# Shaping a minibinder against arsenate reductase

Our starting design is a three-helix minibinder of 63 residues, and its target is an arsenate reductase sequence from Electrothrix.

The target: MATPVNDMIKKYSVLFVCIHNSARSQMAEGFLREIAGDYFTAASAGLEAGCLNPLVTRAMGEIGLDISAQSTDDIKSVIQRGDRFDYVITVCDAVNAQRCPIVPGTMQKLHWGFQDPAALSGDEEERMEQVRVIREQIREQVCAFIQSYGVPVAQ

The starting design: MKELLEELRELLVKWAEKRGKDEEYVNEMYEDFKEAIESIEDEEEAEEYINMYKEWFKEFISQ

Computed backbone of the complex, before any changes:
């Protein structure tokens, strides 16, 4: 079900970027879409399109968000299509001098550093606990971003 | 470094012409690439990034 009026409503477009597009950028995309999809369009991409991390899908599912159908994308394809965004938000771990892909032609660039779920150590439940911490950090950052535009956040 | 950036700009121009994009679009894209590349302290890493993008645009032009 689509209405022509919704196609005419101007939303801010946001691209979340990390290296593999398998975890952090996928979570950020899911949160922005769920919390403020009426005000933002959300997408994500990586330097290479990876596979959605199963621990991440599980962690999001635990709080009622099913991201299992979210696709992965790569920056090369984004540039080739000529896609433009109001915001490009890199979610790579900047503290370790990890460099995120360059996305040209973007109005504003932001960086939100988060630990990489793919680099966690421990058994599955130890890694899941760490993923949940990262998930909440990302959710909080996305909520703060939304609120900075005066958009109400339904938790 | 300067030579590689100029080569990238030439590829951007060719790619943009093929897609009907104007000079302002190219300039915006080039300045974004240049700014990001120049922020990379390791010259070898910066050159790797430039060369990667050059190969992408060569491919885009050939399609």
């Amino acid at each position: 079900m689509a209405t022509p009026v919704n196609d005419m409503i101007k939303k801010y477009s946001v691209l979340f970027v990390c290296i593999h597009n398998s975890a952090r950028s996928q979570m950020a995309e899911g949160f922005l879409r769920e919390i403020a999809g009426d005000y933002f369009t959300a997408a994500s991409a990586g330097l290479e399109a990876g596979c959605l991390n199963p621990l991440v899908t599980r962690a999001m599912g635990e709080i009622g968000l099913d991201i299992s159908a979210q696709s992965t994308d790569d920056i090369k394809s984004v540039i080739q299509r000529g896609d433009r965004f109001d915001y490009v938000i890199t979610v790579c771990d900047a503290v370790n001098a990890q460099r995120c892909p360059i996305v040209p032609g973007t109005m504003q660039k932001l960086h939100w550093g988060f630990q990489d779920p793919a680099a966690l150590s421990g058994d599955e439940e130890e890694r899941m606990e760490q993923v949940r911490v990262i998930r909440e950090q990302i959710r909080e950052q996305v909520c703060a971003f939304i609120q900075s535009y005066g958009v109400p956040v339904a938790q | 470094m300067k030579e590689l950036l100029e080569e990238l700009r030439e590829l951007l121009v060719k790619w943009a012409e093929k897609r009907g994009k104007d000079e302002e679009y190219v300039n915006e894209m080039y300045e974004d690439f240049k700014e990001a590349i120049e922020s990379i302290e390791d010259e070898e890493e910066a050159e790797e990034y430039i060369n990667m993008y050059k190969e992408w645009f060569k491919e885009f032009i050939s399609q």

Every structure here is predicted, and every verdict on binding is computed from those structures rather than measured.

Binder helix 2 lies along the target loop around Ile102 and Pro104. Helix 3 reaches from target Arg99 to the target helix bearing Lys76, Ile79 and Gln80, which helix 1 also touches. Each step modifies the best design so far, our template. Residues belong to the binder unless I say "target".

## 1. p.Asp32Thr and p.Tyr53Lys

Asp32 forms a salt bridge with target Lys109 and a hydrogen bond to the target Gly105 backbone. Tyr53 packs against target Ile102 and bonds to its backbone.

The pair appears to compromise predicted binding severely, so we keep the template. No reliable pose emerges. Losing either the charge pair or the aromatic ring could be responsible.

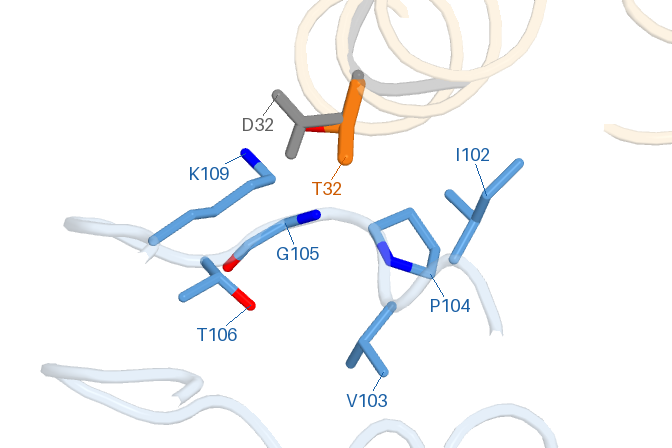
p.Asp32Thr, overlaid on the earlier pose near target Pro104, Gly105 and Lys109, with the old side chain gray, the new one orange and target residues blue. Here and below, any dashes link polar atoms that lie close in one sampled model; the discussion ignores those that don't recur across predictions.

## 2. p.Tyr25Gln and p.Gln63His

Tyr25, in helix 2, rests against target Arg84, while the terminal Gln63 hydrogen-bonds to target Gln80.

The variant is predicted to bind about as strongly as the template, which stays. Gln25 only grazes target Arg84 and His63 finds no lasting partner, suggesting that neither original contact is essential.

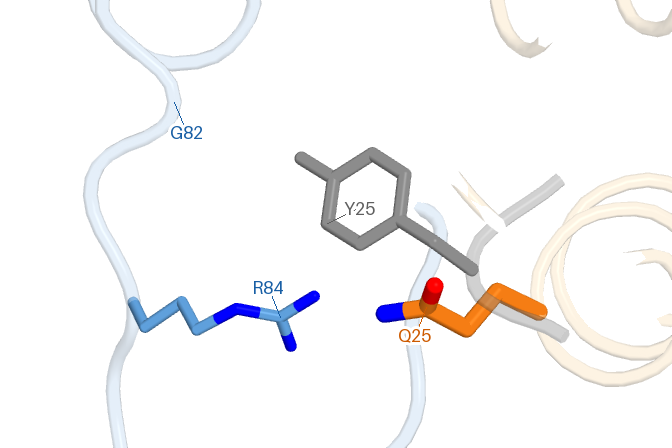
p.Tyr25Gln beside target Gly82 and Arg84.

## 3. p.Phe57Lys and p.Gln63Leu

Phe57, in helix 3, packs against target Ile79, and Gln63 again gives up its bond to target Gln80.

The model reports greatly impaired binding, and we discard both. The binder cannot be placed with confidence. Since Gln63 was replaceable a moment ago, I suspect the lysine, which puts charge against a hydrophobic side chain.

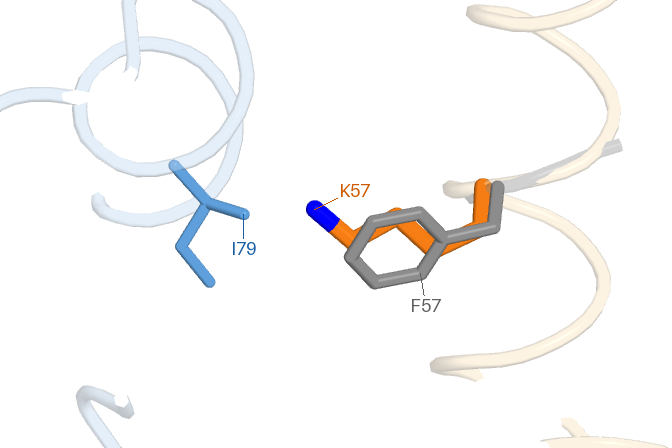
p.Phe57Lys, overlaid on the earlier pose beside target Ile79.

## 4. p.Lys21Tyr and p.Glu45Ile

Lys21, in a loop, has no regular target partner. Glu45, in helix 3, both packs and forms a salt bridge with target Arg99.

Introduced together, they produce a predicted gain in binding and give us a new template. Tyr21 brushes target Gly82, and Ile45 keeps the packing without the charge. Arginine's hydrocarbon stem may suit a nonpolar neighbor, though either substitution could explain the gain.

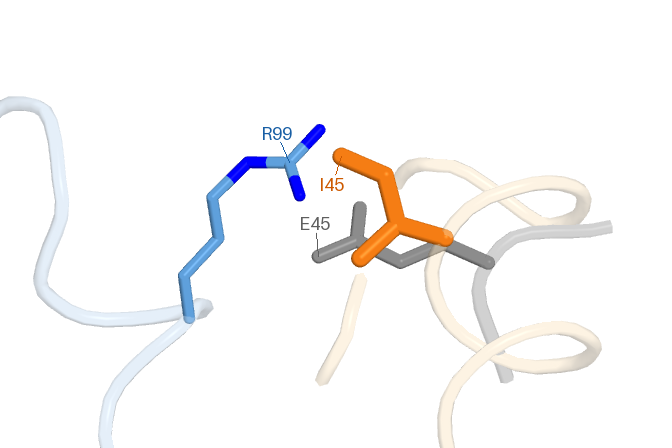
p.Glu45Ile beside target Arg99.

## 5. p.Tyr21Val, p.Glu41Asn, p.Phe57Leu and p.Phe60Tyr

Tyr21 skims target Gly82, and loop residue Glu41 packs and makes a backbone bond with target Gln98. Both phenylalanines touch target Ile79, with Phe60 also covering target Lys76 and Gln80.

These leave a much weaker predicted binder, and none is kept. Val21 and Asn41 lose contact, Leu57 hardly reaches target Ile79, and Tyr60 retains only target Gln80. Thinner packing on that target helix plausibly contributes.

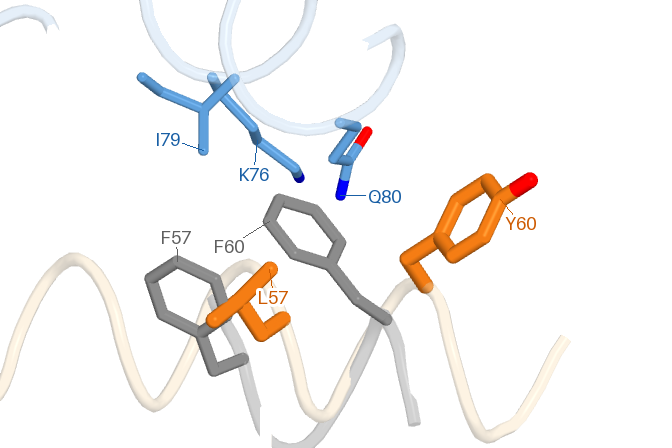
p.Phe60Tyr and p.Phe57Leu against target Lys76, Ile79 and Gln80.

## 6. p.Ala36Met, p.Ser39Gln, p.Glu41Asp and p.Tyr49Trp

In helix 2, Ala36 sits against target Ile102. Ser39 grazes target Gln98, which Glu41 holds, and Tyr49, in helix 3, packs and hydrogen-bonds with target Arg99.

The set appears to compromise modelled binding, so the template stands. Yet Met36 adds target Lys109, and Trp49 spreads onto target Leu47 and Pro101. Asp41 does lose its packing, but the contacts offer no clear explanation.

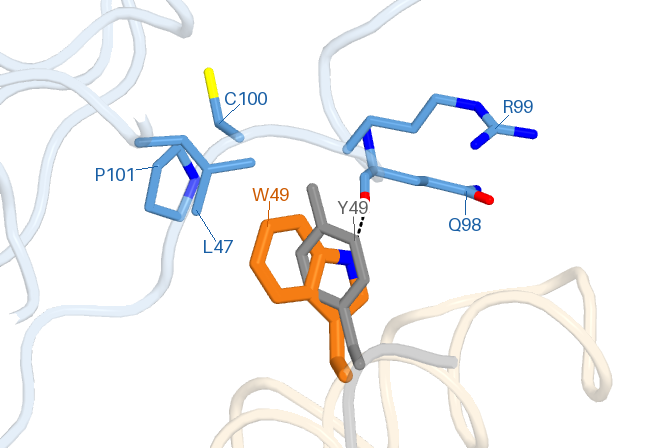
p.Tyr49Trp among target Leu47, Gln98, Arg99 and Pro101.

## 7. p.Phe33Leu, p.Ala36Leu, p.Met52Ile and p.Phe57Leu

All four positions make nonpolar contacts: Phe33 with target Ile102 and Pro104, Ala36 with target Ile102, Met52 with target Leu47, and Phe57 with target Ile79.

This variant is expected to bind far less strongly and is dropped. It has no dependable pose. Every replacement is hydrophobic, so shape probably matters as well as greasiness.

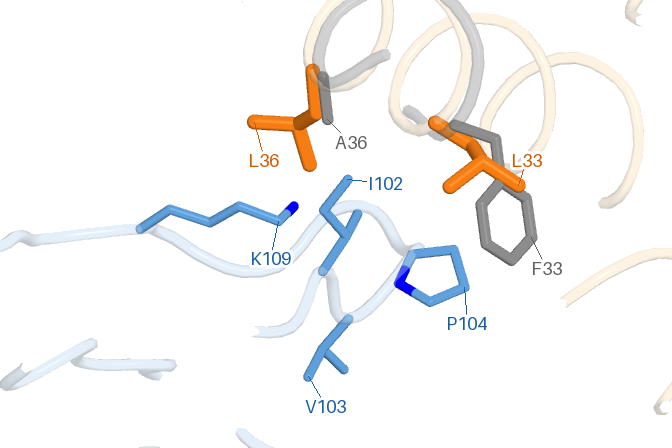
p.Phe33Leu and p.Ala36Leu, overlaid on the earlier pose near target Ile102 and Pro104.

## 8. p.Trp15Phe and p.Glu28Phe

Trp15, in helix 1, scarcely meets target Ile79. Glu28, in helix 2, has no persistent contact in this template.

The model reports improved binding, and we carry both forward. Phe15 packs against target Ile79, while Phe28 lies across target Gly105, Thr106 and Met107. Asp32 also gains a bond to the target Thr106 backbone. Better packing from either ring is a likely cause.

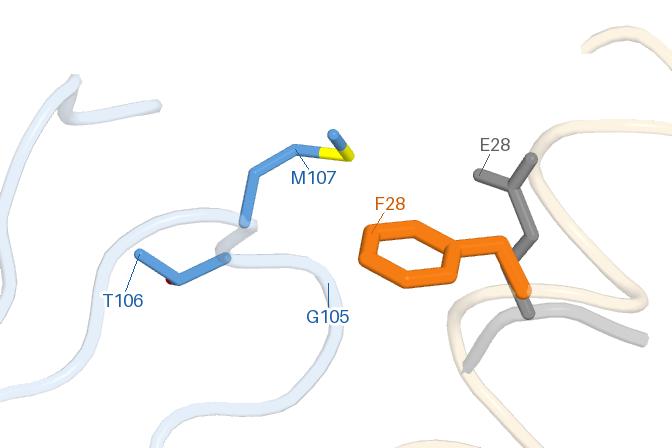
p.Glu28Phe beside target Gly105, Thr106 and Met107.

## 9. p.Ile40Gln and p.Tyr49His

Loop residue Ile40 leans on target Gln98, and Tyr49 engages target Arg99.

Together the substitutions produce a predicted loss in binding, and we set them aside. His49 preserves tyrosine's contacts. Gln40 bonds to the target Gln98 backbone, but residues 41 and 42 lose their own bonds to that residue. The polar glutamine may unsettle the loop.

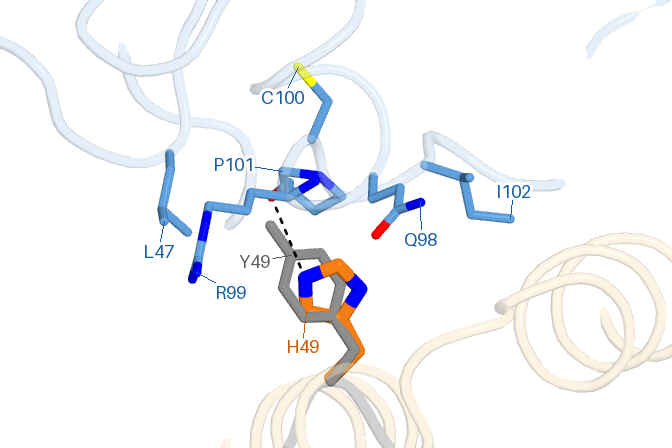
p.Tyr49His near target Gln98, Arg99 and Pro101.

## 10. p.Phe15His and p.Tyr25Phe

Phe15 packs against target Ile79, and Tyr25 against target Arg84 and Gly105.

The pair leaves a far weaker predicted binder, so we keep the template. Phe25 maintains both contacts, whereas His15 drops out of contact. That points toward position 15, where a polar ring would be a poor partner for isoleucine.

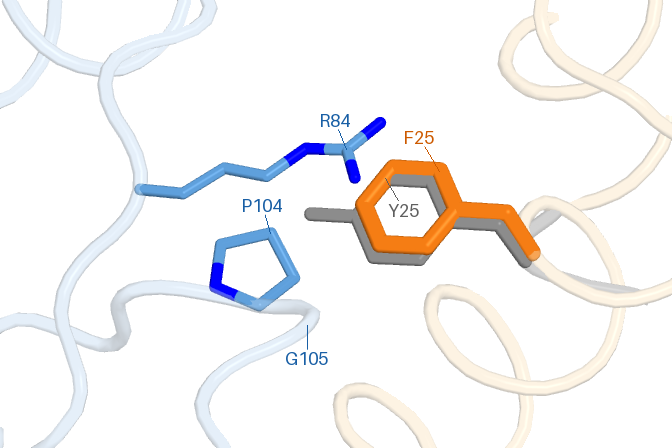
p.Tyr25Phe beside target Arg84, Pro104 and Gly105.

## 11. p.Asp32Thr and p.Phe57Leu

Asp32 bonds to the backbone of target Gly105 and Thr106 and pairs with target Lys109. Phe57 covers target Ile79.

These appear to compromise predicted binding and are not retained. Thr32 still hydrogen-bonds to the target loop but cannot form a salt bridge, and both Leu57 and Phe15 lose target Ile79. Either the missing charge or the missing packing could be costly.

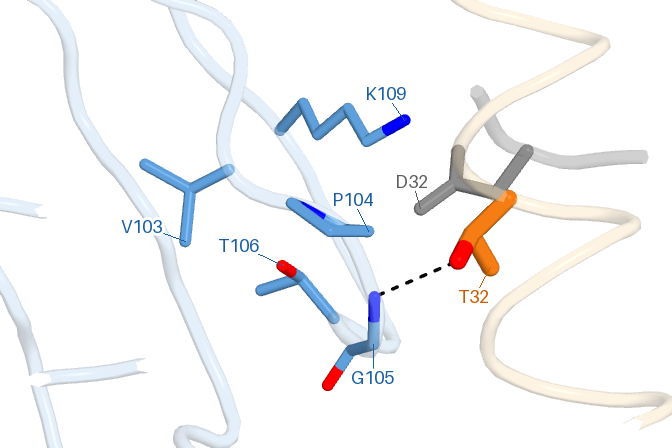
p.Asp32Thr near target Gly105, Thr106 and Lys109.

## 12. p.Arg19His, p.Phe28Met, p.Glu48Arg and p.Phe60Ile

Arg19, in helix 1, bonds to the backbone of target Gln80 and Arg81. Phe28 spans target Gly105 to Met107, Glu48 in helix 3 pairs with target Arg99, and Phe60 covers target Lys76, Ile79 and Gln80.

The variant is modelled as binding less strongly, and the template stays. His19 makes only a glancing contact and Arg48 none, while Met28 and Ile60 each cover less. The cost may be shared.

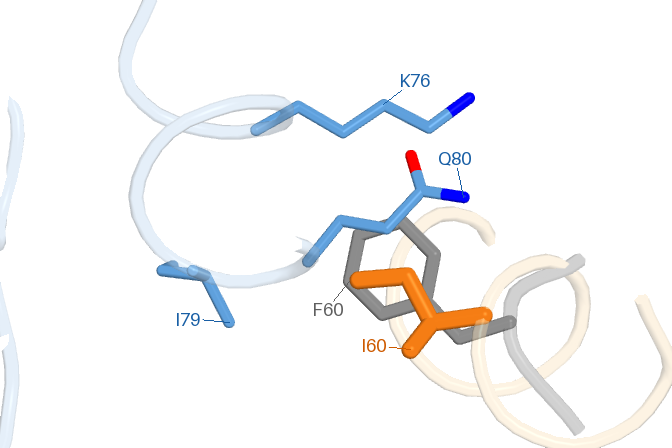
p.Phe60Ile against target Lys76, Ile79 and Gln80.

## 13. p.Arg19Lys, p.Glu31Arg, p.Glu41Trp and p.Tyr49His

Arg19 holds the backbone of target Gln80 and Arg81, and Glu31, in helix 2, has no regular partner. Glu41 makes a backbone bond with target Gln98, and Tyr49 engages target Arg99.

The model reports improved binding, making this our template. Lys19 keeps both bonds, Arg31 stays clear, and Trp41 adds packing against target Gln98. His49 still touches target Arg99 but bonds to the target Gln98 backbone. A snugger fit there may help, although histidine also featured in step 9's decline and cannot take the credit.

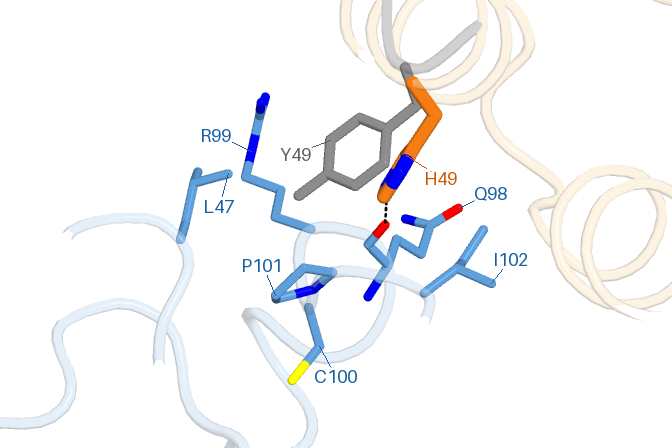
p.Tyr49His near target Gln98, Arg99 and Cys100.

## 14. p.Tyr25Phe, p.Phe28Gly, p.His49Gln and p.Trp56Ile

Tyr25 now hydrogen-bonds to target Arg84. Phe28 covers target Gly105 to Met107, and His49 engages target Gln98 and Arg99. Trp56, in helix 3, packs against target Leu47, Ile75, Lys76 and Ile79.

The four produce essentially no net change in predicted binding, so the template remains. Phe25 loses the bond, Gly28 loses contact and Gln49 nearly does, while Ile56 packs against target Lys76, Ile79 and Gln80. The contacts don't explain this tolerance, but these large rings seem dispensable in this combination.

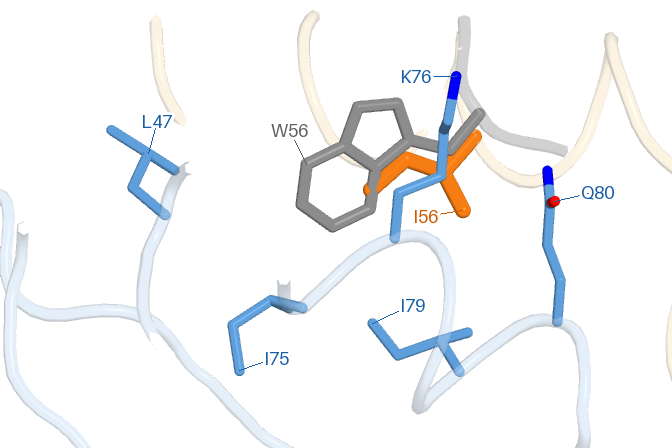
p.Trp56Ile near target Leu47, Lys76, Ile79 and Gln80.

## 15. p.Lys2Arg, p.Lys19Asp, p.Tyr21Phe and p.Phe28Gly

Lys2, in helix 1, is out of contact, and Lys19 bonds to the backbone of target Gln80 and Arg81. Tyr21 brushes target Ile79, Gly82 and Arg84, and Phe28 spans target Gly105 to Met107.

These leave a much weaker predicted binder and are discarded. None of the new residues holds a contact. Gly28 was just tolerated, so I suspect Asp19: short and negative, it cannot donate hydrogen bonds to backbone carbonyls.

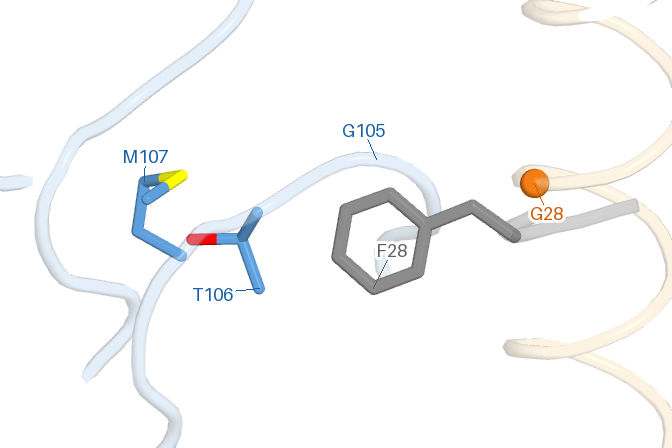
p.Phe28Gly beside target Gly105, Thr106 and Met107.

## 16. p.Tyr25Phe and p.Glu59Ser

Tyr25 packs and hydrogen-bonds with target Arg84. Glu59, in helix 3, forms a salt bridge with target Lys76 and bonds to target Gln80.

The pair appears to compromise predicted binding, and we keep neither. Phe25 packs without the bond, and Ser59 only grazes target Lys76. Since step 14 tolerated Phe25, losing the glutamate seems the likelier cause.

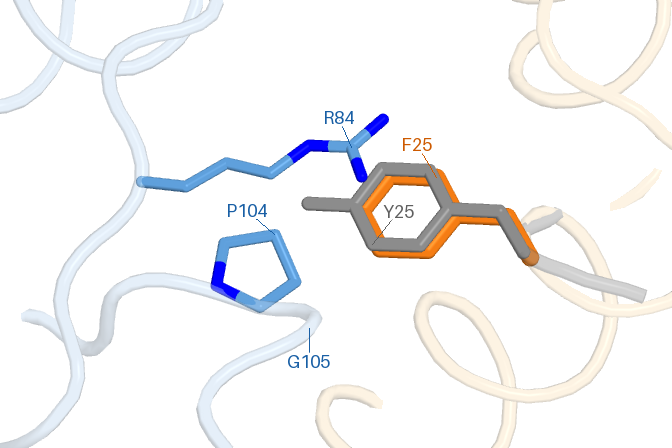
p.Tyr25Phe near target Arg84 and Gly105.

## 17. p.Lys19His and p.Glu59Arg

Lys19 bonds to the backbone of target Gln80 and Arg81, while Glu59 pairs with target Lys76.

The variant is predicted to bind far less strongly, and the template stands. His19 hardly reaches target Gln80, and Arg59 puts positive charge beside target Lys76. Lost bonds and repulsion probably compound each other.

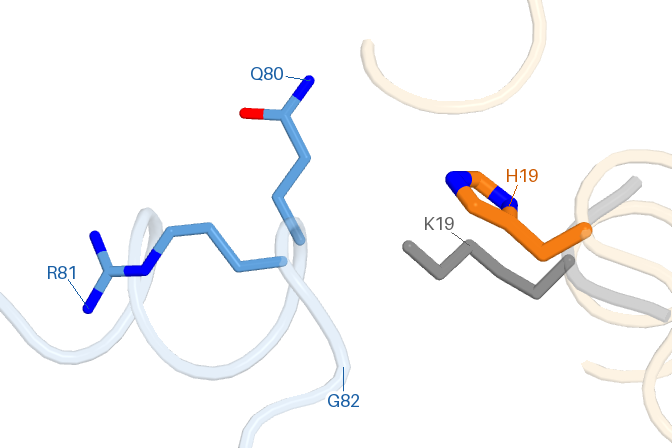
p.Lys19His beside target Gln80, Arg81 and Gly82.

## What this target wants

The best design comes from step 13 and includes the substitutions of steps 4 and 8. Its interface is modelled with confidence, and its predicted binding is far better than at the start.

Its sequence: MKELLEELRELLVKFAEKKGYDEEYVNFMYRDFKEAIESIWDEEIAEEHINMYKEWFKEFISQ

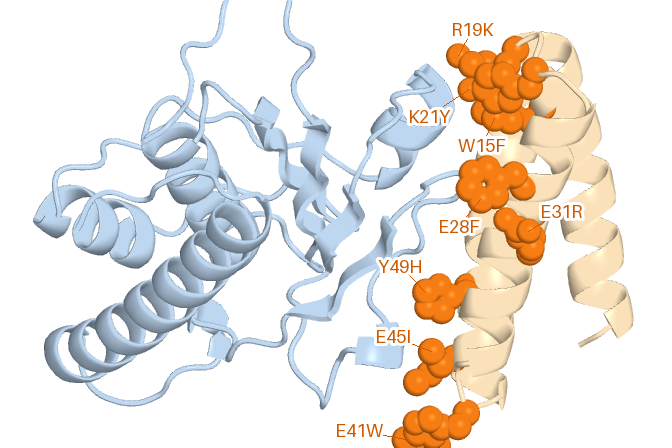
The final complex, with the target pale blue, the binder pale orange and side chains that differ from the start as orange spheres.

Since substitutions always came in groups, preferences at single positions remain inferences. The predictions favor nonpolar cover for target Ile79, from Phe15 and Phe57, with Phe60 alongside and tryptophan or isoleucine at 56. They favor keeping Phe33, Ala36 and Tyr53 against target Ile102. Around target Gln98 and Arg99, the best design uses Ile40, Trp41, Ile45 and His49.

The predictions also favor acids facing the target's basic residues: Asp32 for target Lys109, Glu59 for target Lys76 and, less certainly, Glu48 for target Arg99. Position 19 suits a long, positive donor, lysine or arginine, that reaches the backbone of target Gln80 and Arg81. Positions 25, 28 and 63 look more forgiving.

What they argue against is replacing Phe57, even with leucine, putting polar side chains against target Ile79, shortening residue 19, and placing positive charge opposite target Lys76.